# Shaping a minibinder against RusA

How does a small protein grip a surface that mixes exposed nonpolar side chains with amides and charges of both signs? It must cover the greasy patches while finding partners for the polar groups it shields from water. This is the problem posed by the bacterial endodeoxyribonuclease RusA to a 94-residue minibinder. All structures and outcomes here are computed predictions, and none comes from an experiment.

Target sequence: MSMIDMIELTMPWPPRVLLPNVKSHWAVKARAVKQYREACYFQALEQGARGWTEDGLISFHLVFYPPDKRVRDDDGMISAFKHGRDGIADALKINDHRFRTTFDIAPTKGGMVKVVMRGIDA

Starting binder: QRYLTLNLDNLRLDEKGNLVHESSDGRIVIEGEYAAPVIVNIVARAAELRGRELSEDVRRRVEEVVREAKSLREFREKIKRIVREEYGVDIEFR

Folding the sequences together gives this model.
């Protein structure tokens, strides 16, 4: 990633089983958590996000582009994406406690989560 | 930009349809049922290069290729063809 003050990533849509209101066997959910975290780690790397050089907090803005027109709770989508955020943190080799998350929801555009990260001045 | 180059070391699709990435940091295996969203994401980014949105029909076709391709060559050829025909973007696998 060549821009020090901003990184943009496009992440896969989280599996439905990660939504908090979806009931599933604990092993199925645990597997989905692991797999989604690894998918987002991989996607961050393939998009060039391999480190973060600034100290301090990081603005972590999410734009959700749902894959269909089903009604979804916004807090459910954020909760499901938490595991993708962990994957991004893995790729950047940083602690995810540095992130300060904000979000928006766009019209349906085929199932993706766009992420914009920028250092926060103190 | 007519090209989307995947700059990924050692990424491959195994015989079971899993995405496998190997590096000095270890080996990551994304099982076939979870691999489709990764490939769909790549196709969506190709559409974006042309100012287009990923359609539901294209998404489902891509998901089917991921589930049913019997070899890495078949997978690469089918994905490249879909993206070229639908969005005019050439994907290069490395």
């Amino acid at each position: 990633m060549s821009m020090i003050d901003m990184i943009e990533l496009t992440m896969p849509w989280p599996p439905r089983v990660l939504l908090p209101n979806v009931k599933s066997h604990w092993a199925v959910k645990a597997r989905a958590v692991k797999q989604y975290r690894e998918a987002c780690y991989f996607q961050a790397l393939e998009q060039g996000a391999r480190g973060w050089t600034e100290d301090g907090l990081i603005s972590f803005h999410l734009v959700f582009y749902p894959p269909d027109k089903r009604v979804r709770d916004d807090d459910g989508m954020i909760s499901a994406f938490k595991h993708g955020r962990d994957g991004i943190a893995d790729a950047l080799k940083i602690n995810d406690h540095r992130f300060r998350t904000t979000f928006d929801i766009a019209p349906t555009k085929g199932g993706m989560v766009k992420v914009v990260m920028r250092g926060i001045d103190a | 930009q007519r090209y989307l180059t995947l700059n990924l070391d050692n990424l491959r699709l195994d015989e079971k349809g899993n995405l496998v990435h190997e590096s000095s940091d270890g080996r990551i295996v994304i099982e076939g049922e979870y691999a489709a969203p990764v490939i769909v994401n790549i196709v969506a980014r190709a559409a974006e290069l042309r100012g287009r949105e990923l359609s539901e029909d294209v998404r489902r076709r891509v998901e089917e290729v991921v589930r049913e391709a019997k070899s890495l060559r078949e997978f690469r050829e089918k994905i490249k063809r879909i993206v070229r025909e639908e969005y005019g973007v050439d994907i290069e696998f490395r």

Each round alters the current lead, which at first is the starting binder.

## The first helix and its surroundings

Problem: Could E48I weaken the interaction with the target?

Solution: Unlikely; predicted binding stays similar, and the lead is unchanged. In the binder's first helix, E48 forms a salt bridge with target K114. Isoleucine rests against target M112 instead, while binder N41 loses its packing against target Q43. The nonpolar contact may roughly repay these losses.

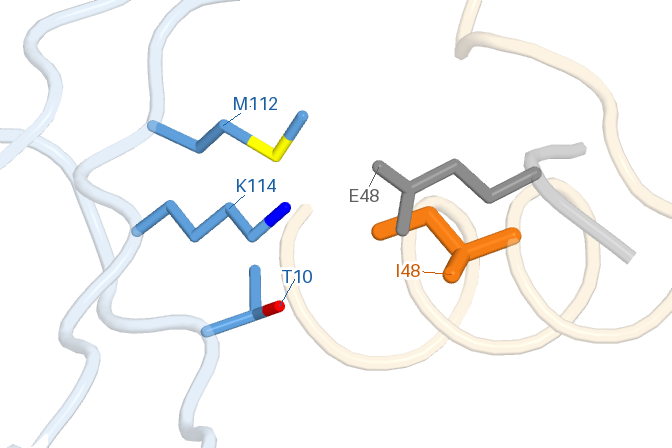
E48I near target T10, M112 and K114, with the old side chain gray, the new one orange and target residues blue. Only one of the repeated predictions is pictured each time, with dashes for its possible hydrogen bonds; some don't hold up in repeat predictions, and the text doesn't count them.

Problem: Does L11K+E31M+N41Q make the binder stick better?

Solution: No, predicted binding is far worse, with no reliable placement on the target. In the lead, strand residue L11 lies against target F42, loop residue E31 pairs with target R31, and helix residue N41 hydrogen-bonds to target Q43 and the T10 backbone. Adding charge beside an aromatic ring, removing an acid or lengthening an amide could each contribute.

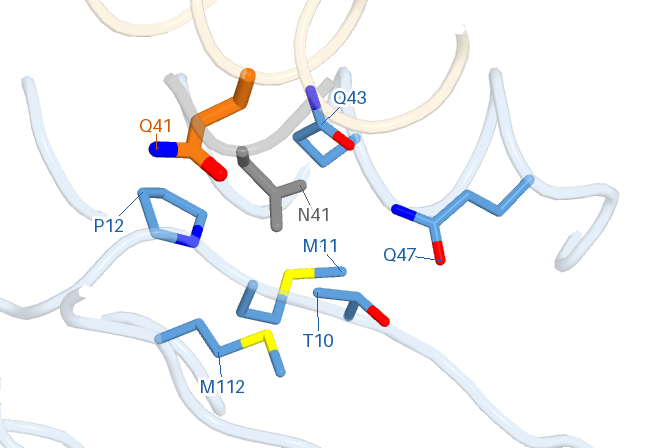
N41Q amid target T10, M11, P12 and Q43.

Problem: True or false: L13R+D25R+Y87F would cost the binder some binding.

Solution: False; it gains predicted binding and becomes the current lead. Binder loop residue D25 only grazes target Y41, whereas arginine lies against target L45 and hydrogen-bonds to the backbone of target R50 and A91, despite the nearby positive K93. Binder positions 13 and 87 make no lasting target contact before or after. Elsewhere, binder E33 gains a salt bridge to target R31, and binder E53 loses one to target K109. Arginine's reach at 25 is a plausible cause, but no variant isolates it.

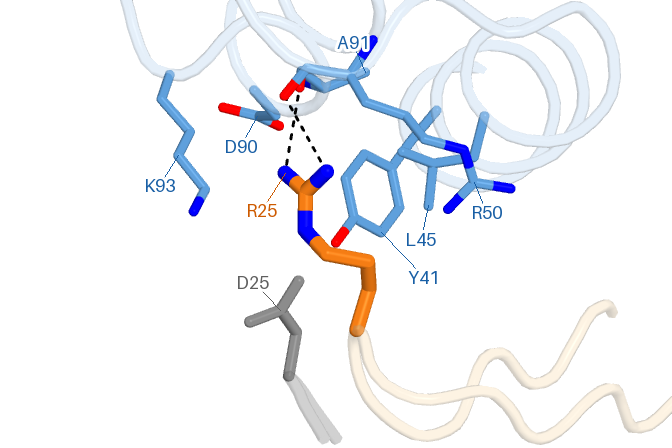
D25R near target L45, R50, A91 and K93, with the old binder laid onto the new pose.

## The face around target R31, Q35 and A39

Problem: What does E31L+I42F+E56R do to affinity?

Solution: It lowers predicted affinity sharply, leaving no dependable pose. Leucine cannot reproduce binder E31's salt bridge to target R31. Binder I42 and E56 only brush target Q43 and D68, respectively, so the larger replacements might crowd the interface. The blame cannot be divided.

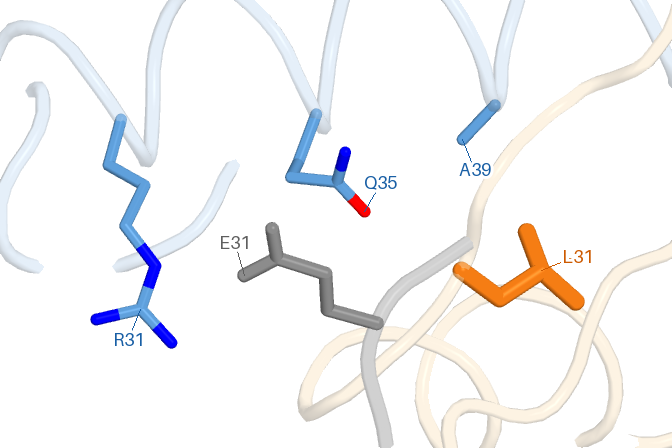
E31L beside target R31 and Q35, overlaid on the earlier design's pose.

Problem: With L8A+Y34N+E48K, is binding tightened or loosened?

Solution: Greatly loosened, by the look of the prediction, which finds no settled complex. Binder L8 has no steady target contact, but Y34, in the first helix, covers target A32 and Q35. Asparagine offers much less surface there, and lysine at 48 would face target K114 with a like charge. Either could matter.

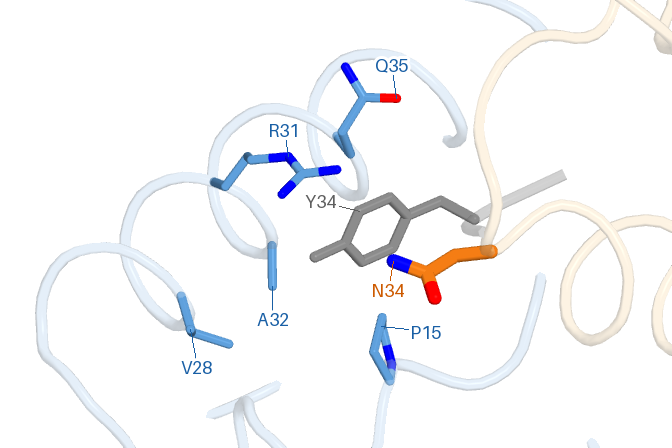
Y34N near target A32 and Q35, overlaid on the earlier design's pose.

Problem: How does E33D rate as a modification?

Solution: Most likely harmful, as predicted binding falls. Binder E33, in the first helix, reaches target R31 to form a salt bridge, while aspartate holds no steady contact. It keeps the charge but seems a carbon too short. A new backbone hydrogen bond between binder L54 and target G110 apparently does not compensate.

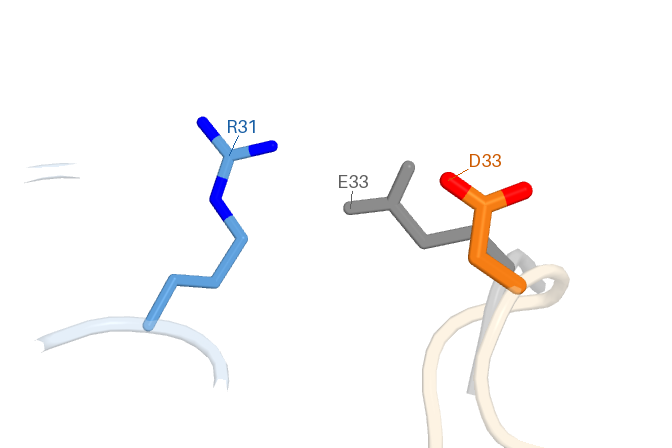
E33D beside target R31.

Problem: Could N7W+I30A+Y34W weaken the interaction?

Solution: Yes, it likely weakens it greatly, and no trustworthy pose emerges. Binder N7 just skims target E46, I30 on the fourth strand sits against target A39, and Y34 covers target A32 and Q35. Alanine may leave a hollow, while either tryptophan may be too bulky.

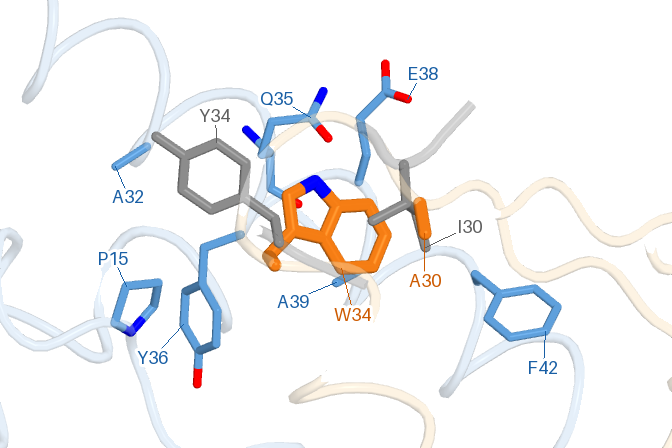
Y34W and I30A near target A32, Q35 and A39, overlaid on the earlier design's pose.

Problem: Does I30V+Y34T+N41G improve the binder's hold?

Solution: No, predicted binding is much worse, and the binder's position becomes uncertain. All three side chains shrink where the lead touches the target: I30 at target A39, Y34 at target A32 and Q35, and N41 at target T10, M11, P12 and Q43. Glycine also forfeits the amide's hydrogen bonds and tends to destabilize helices.

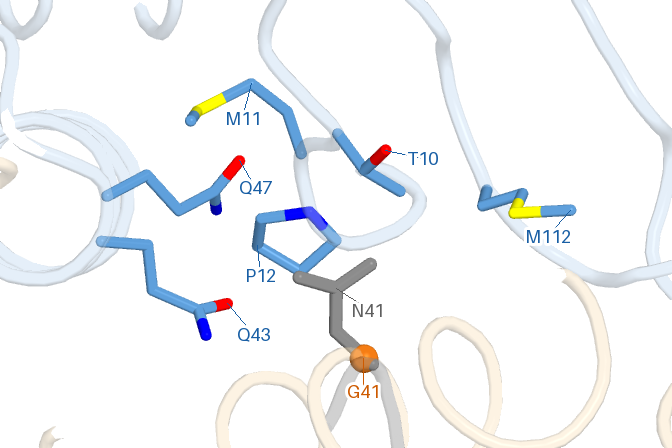
N41G near target T10, P12 and Q43, overlaid on the earlier design's pose.

Problem: True or false: I30V alone would cost some binding.

Solution: True, predicted binding drops steeply, with no credible docking. Valine is just one carbon smaller than binder I30, which meets target A39. Because alanine is so short, the binder probably has to supply the volume that closes this gap. This change may be enough to explain the previous round.

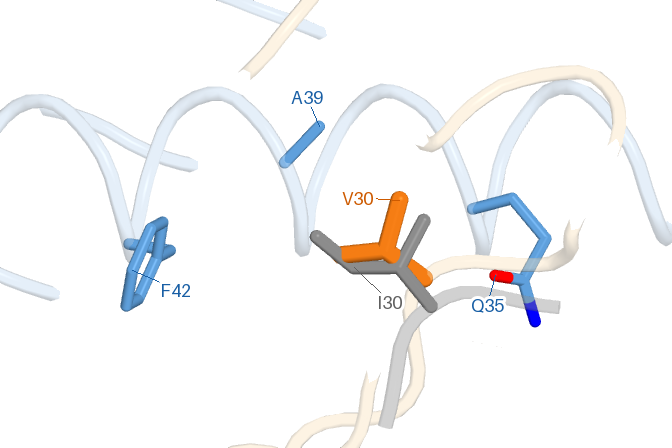
I30V near target Q35, A39 and F42.

Problem: What does E31S+E33N+E56R do to affinity?

Solution: It cuts predicted affinity heavily, and no clear binding mode remains. Binder E31 and E33 both pair with target R31, and neutral replacements remove both salt bridges. That is a reasonable explanation, although the charge reversal at binder 56, near target D68, cannot be excluded.

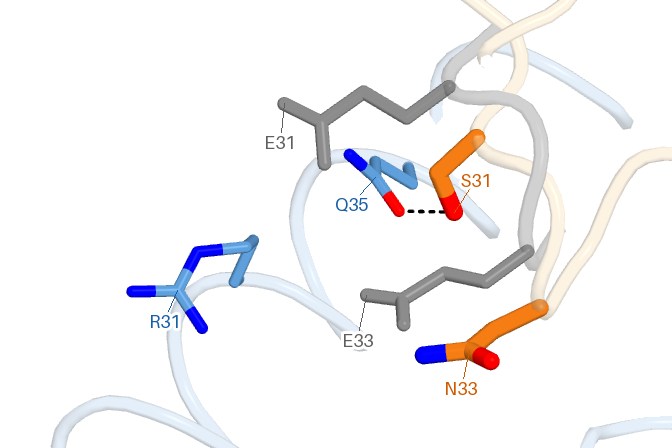
E31S and E33N near target R31 and Q35.

## The edges of the interface

Problem: With L8F+E31D+E48D, is binding tightened or loosened?

Solution: Loosened, according to the prediction. Binder F8 gains contacts with target F42 and E46 that leucine lacks, D31 keeps the glutamate's contacts, and D48 pairs with target K109 as well as K114. However, binder R25 leaves target L45, and binder N41 no longer packs against target T10. The shorter acids or new ring may shift the binder at the expense of more useful contacts.

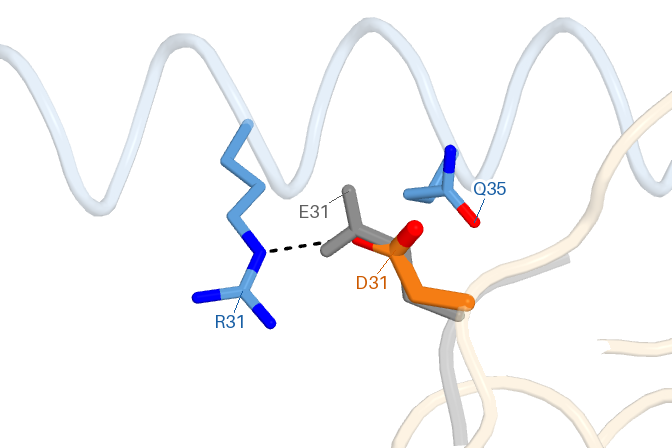
E31D beside target R31 and Q35.

Problem: How does A44L rate as a modification?

Solution: Most likely harmful, with weaker predicted binding. In the binder's first helix, A44 lightly touches target G110 and M112. Leucine presses against G110, and binder I30 gains contact with target F42, while binder E53 loses target T108. The contacts do not explain the decline, though space may be tight.

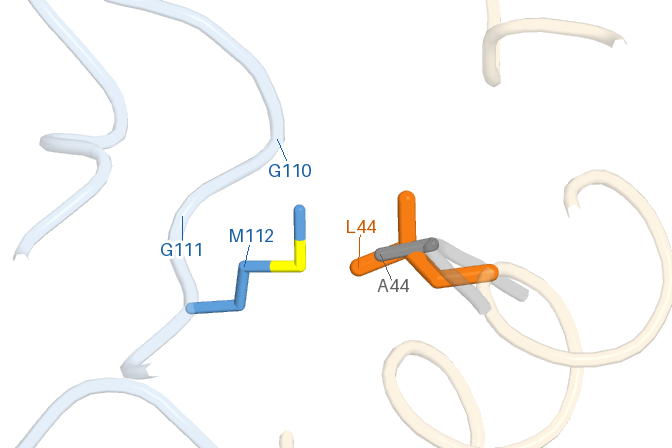
A44L beside target G110, G111 and M112.

Problem: Could N7R weaken the interaction?

Solution: Unlikely; it should strengthen it, and this design becomes the current lead. On the binder's first strand, both asparagine and arginine only graze target E46. Elsewhere, binder I30 gains contact with target E38, and binder E53 trades contact with target T108 for a salt bridge to K109. The benefit may be indirect, or reflect longer-range attraction to E46.

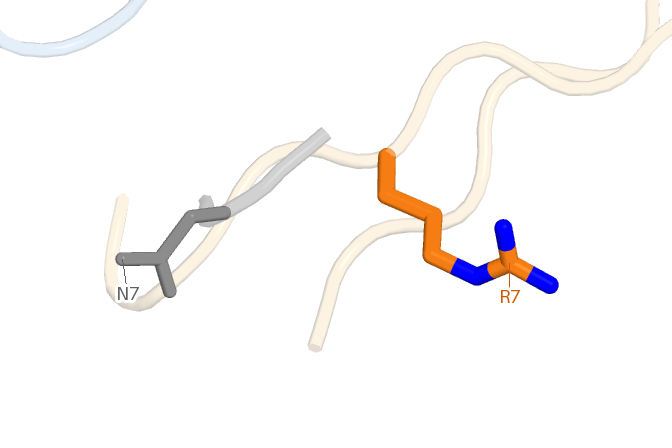
N7R, with the old binder laid onto the new pose and no target residue close enough to draw.

Problem: Does E56L make the binder stick better?

Solution: No, predicted binding is far worse. In the binder's second helix, E56 brushes target P67 and D68, and leucine brushes only P67. Binder I30 loses target E38, and the salt bridge from binder E53 to target K109 disappears. Such faint local contacts do not explain so large a drop, which may reflect a wider shift.

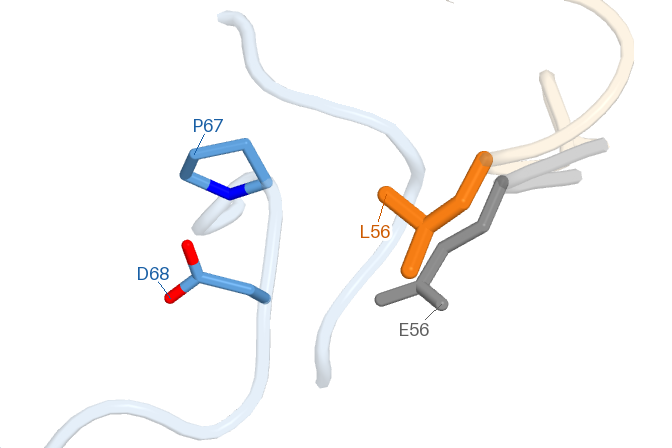
E56L near target P67 and D68.

## The helix and sheet against the target

Problem: True or false: Y34D would cost some binding.

Solution: True, much of the predicted binding is lost, along with any convincing pose. Binder Y34 spreads across target P15, R31, A32 and Q35. Aspartate might seem a partner for R31, but it gives up the ring's broad surface and probably puts charge against nonpolar neighbors.

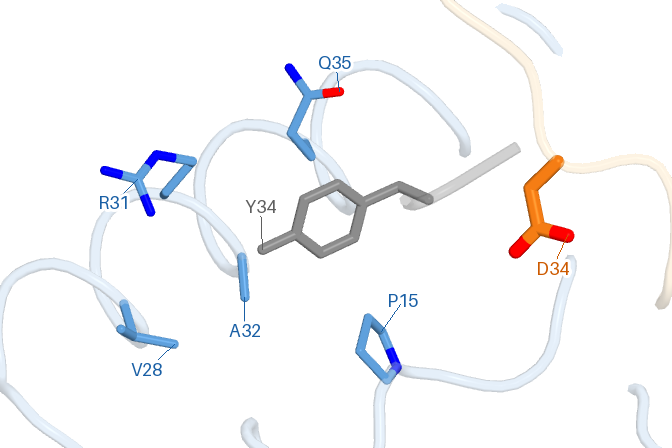
Y34D near target P15, R31, A32 and Q35, overlaid on the earlier design's pose.

Problem: What does L8N+H21Y+I30Y do to affinity?

Solution: It lowers predicted affinity greatly. Binder position 8 loses the contact with target E46 that it makes in this lead. Y21 still meets target F42, and Y30 keeps target A39 but loses E38. Binder L11 also leaves target F42, and binder R25 loses its backbone hydrogen bonds. The larger rings may prop the sheet away from the target.

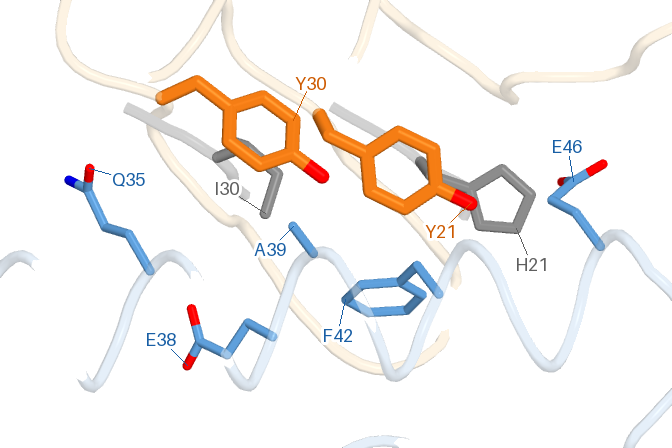
I30Y and H21Y near target E38, A39 and F42.

Problem: With V38I+N41F+R59K, is binding tightened or loosened?

Solution: Much loosened, it seems, since no firm pose is predicted. Binder V38 nestles among target A39, F42 and Q43, where isoleucine may not fit. Phenylalanine cannot make binder N41's side-chain hydrogen bonds, and lysine may not reproduce binder R59's bond to the target P67 backbone. Their individual effects are unknown.

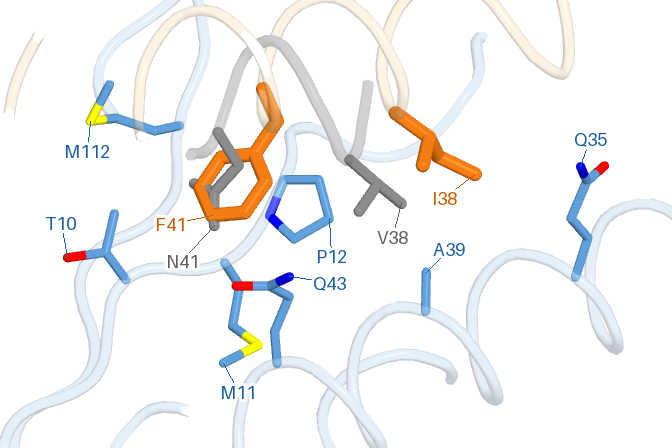
N41F and V38I near target T10, P12, A39 and Q43.

Problem: How does I30A+E31K+E48K rate as a modification?

Solution: Most likely very harmful, with no well-defined complex predicted. Alanine removes more of binder I30 than the poorly tolerated valine does. In this lead, binder E31 contacts target Q35 and binder E48 pairs with target K114. The lysines may add repulsion from target R31 and K114.

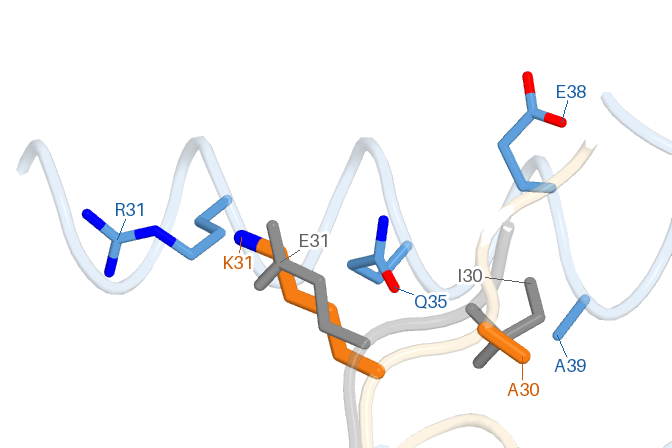
E31K and I30A near target R31, Q35, E38 and A39, overlaid on the earlier design's pose.

Problem: Could H21M+R25D+R45Y weaken the interaction?

Solution: Yes, it likely weakens it severely, and the binder finds no assured position. Methionine replaces binder H21's ring against target F42. Aspartate cannot donate binder R25's hydrogen bonds, and tyrosine removes binder R45's salt bridge to target E46. The starting design docks with D25, so that reversal is probably not the whole cause.

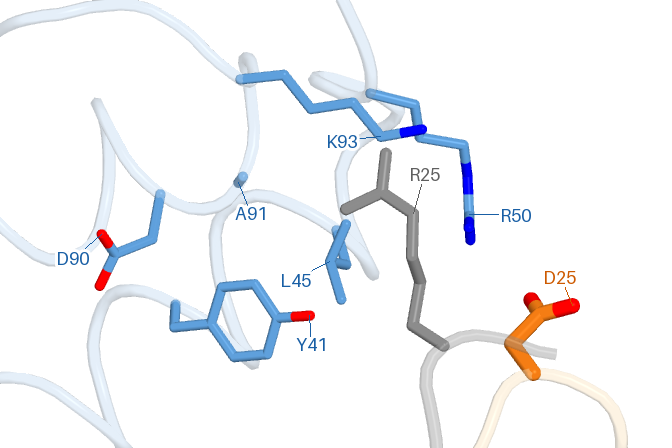
R25D near target L45, R50, A91 and K93, overlaid on the earlier design's pose.

## What this target wants

The best design carries N7R+L13R+D25R+Y87F. It is predicted to bind far better than the start, with a confidently modelled interface.

Final binder: QRYLTLRLDNLRRDEKGNLVHESSRGRIVIEGEYAAPVIVNIVARAAELRGRELSEDVRRRVEEVVREAKSLREFREKIKRIVREEFGVDIEFR

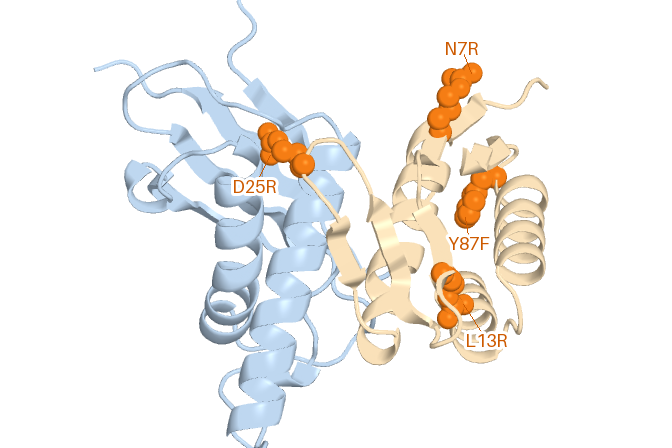
The final complex, with the target pale blue, the binder pale orange and side chains that differ from the start as orange spheres.

The predictions favor a closely fitted center. The clearest evidence, from single changes, supports isoleucine at binder 30 against target A39, and tyrosine at binder 34 over target P15, A32 and Q35. Binder L11, H21, I28 and V38 surround target F42, while the small amide of binder N41 bonds to target T10 and Q43. Support for these is less direct, because they are changed only in combination or not at all.

Around that center, the predictions favor long polar side chains. These include arginine at binder 25 for the backbone of target R50 and A91, arginine at 45 for target E46, and arginine at 7, whose role is unclear. Glutamates at binder 31 and 33 suit the region of target R31, although their salt bridges do not persist in the final model. Binder 48 accepts either glutamate or isoleucine.

The changes to avoid, by these predictions, are shrinking binder 30, replacing the ring at 34 with an acid, shortening E33, and placing leucine at 44 or 56. Even a conservative change, or one that adds contacts, can weaken predicted binding here.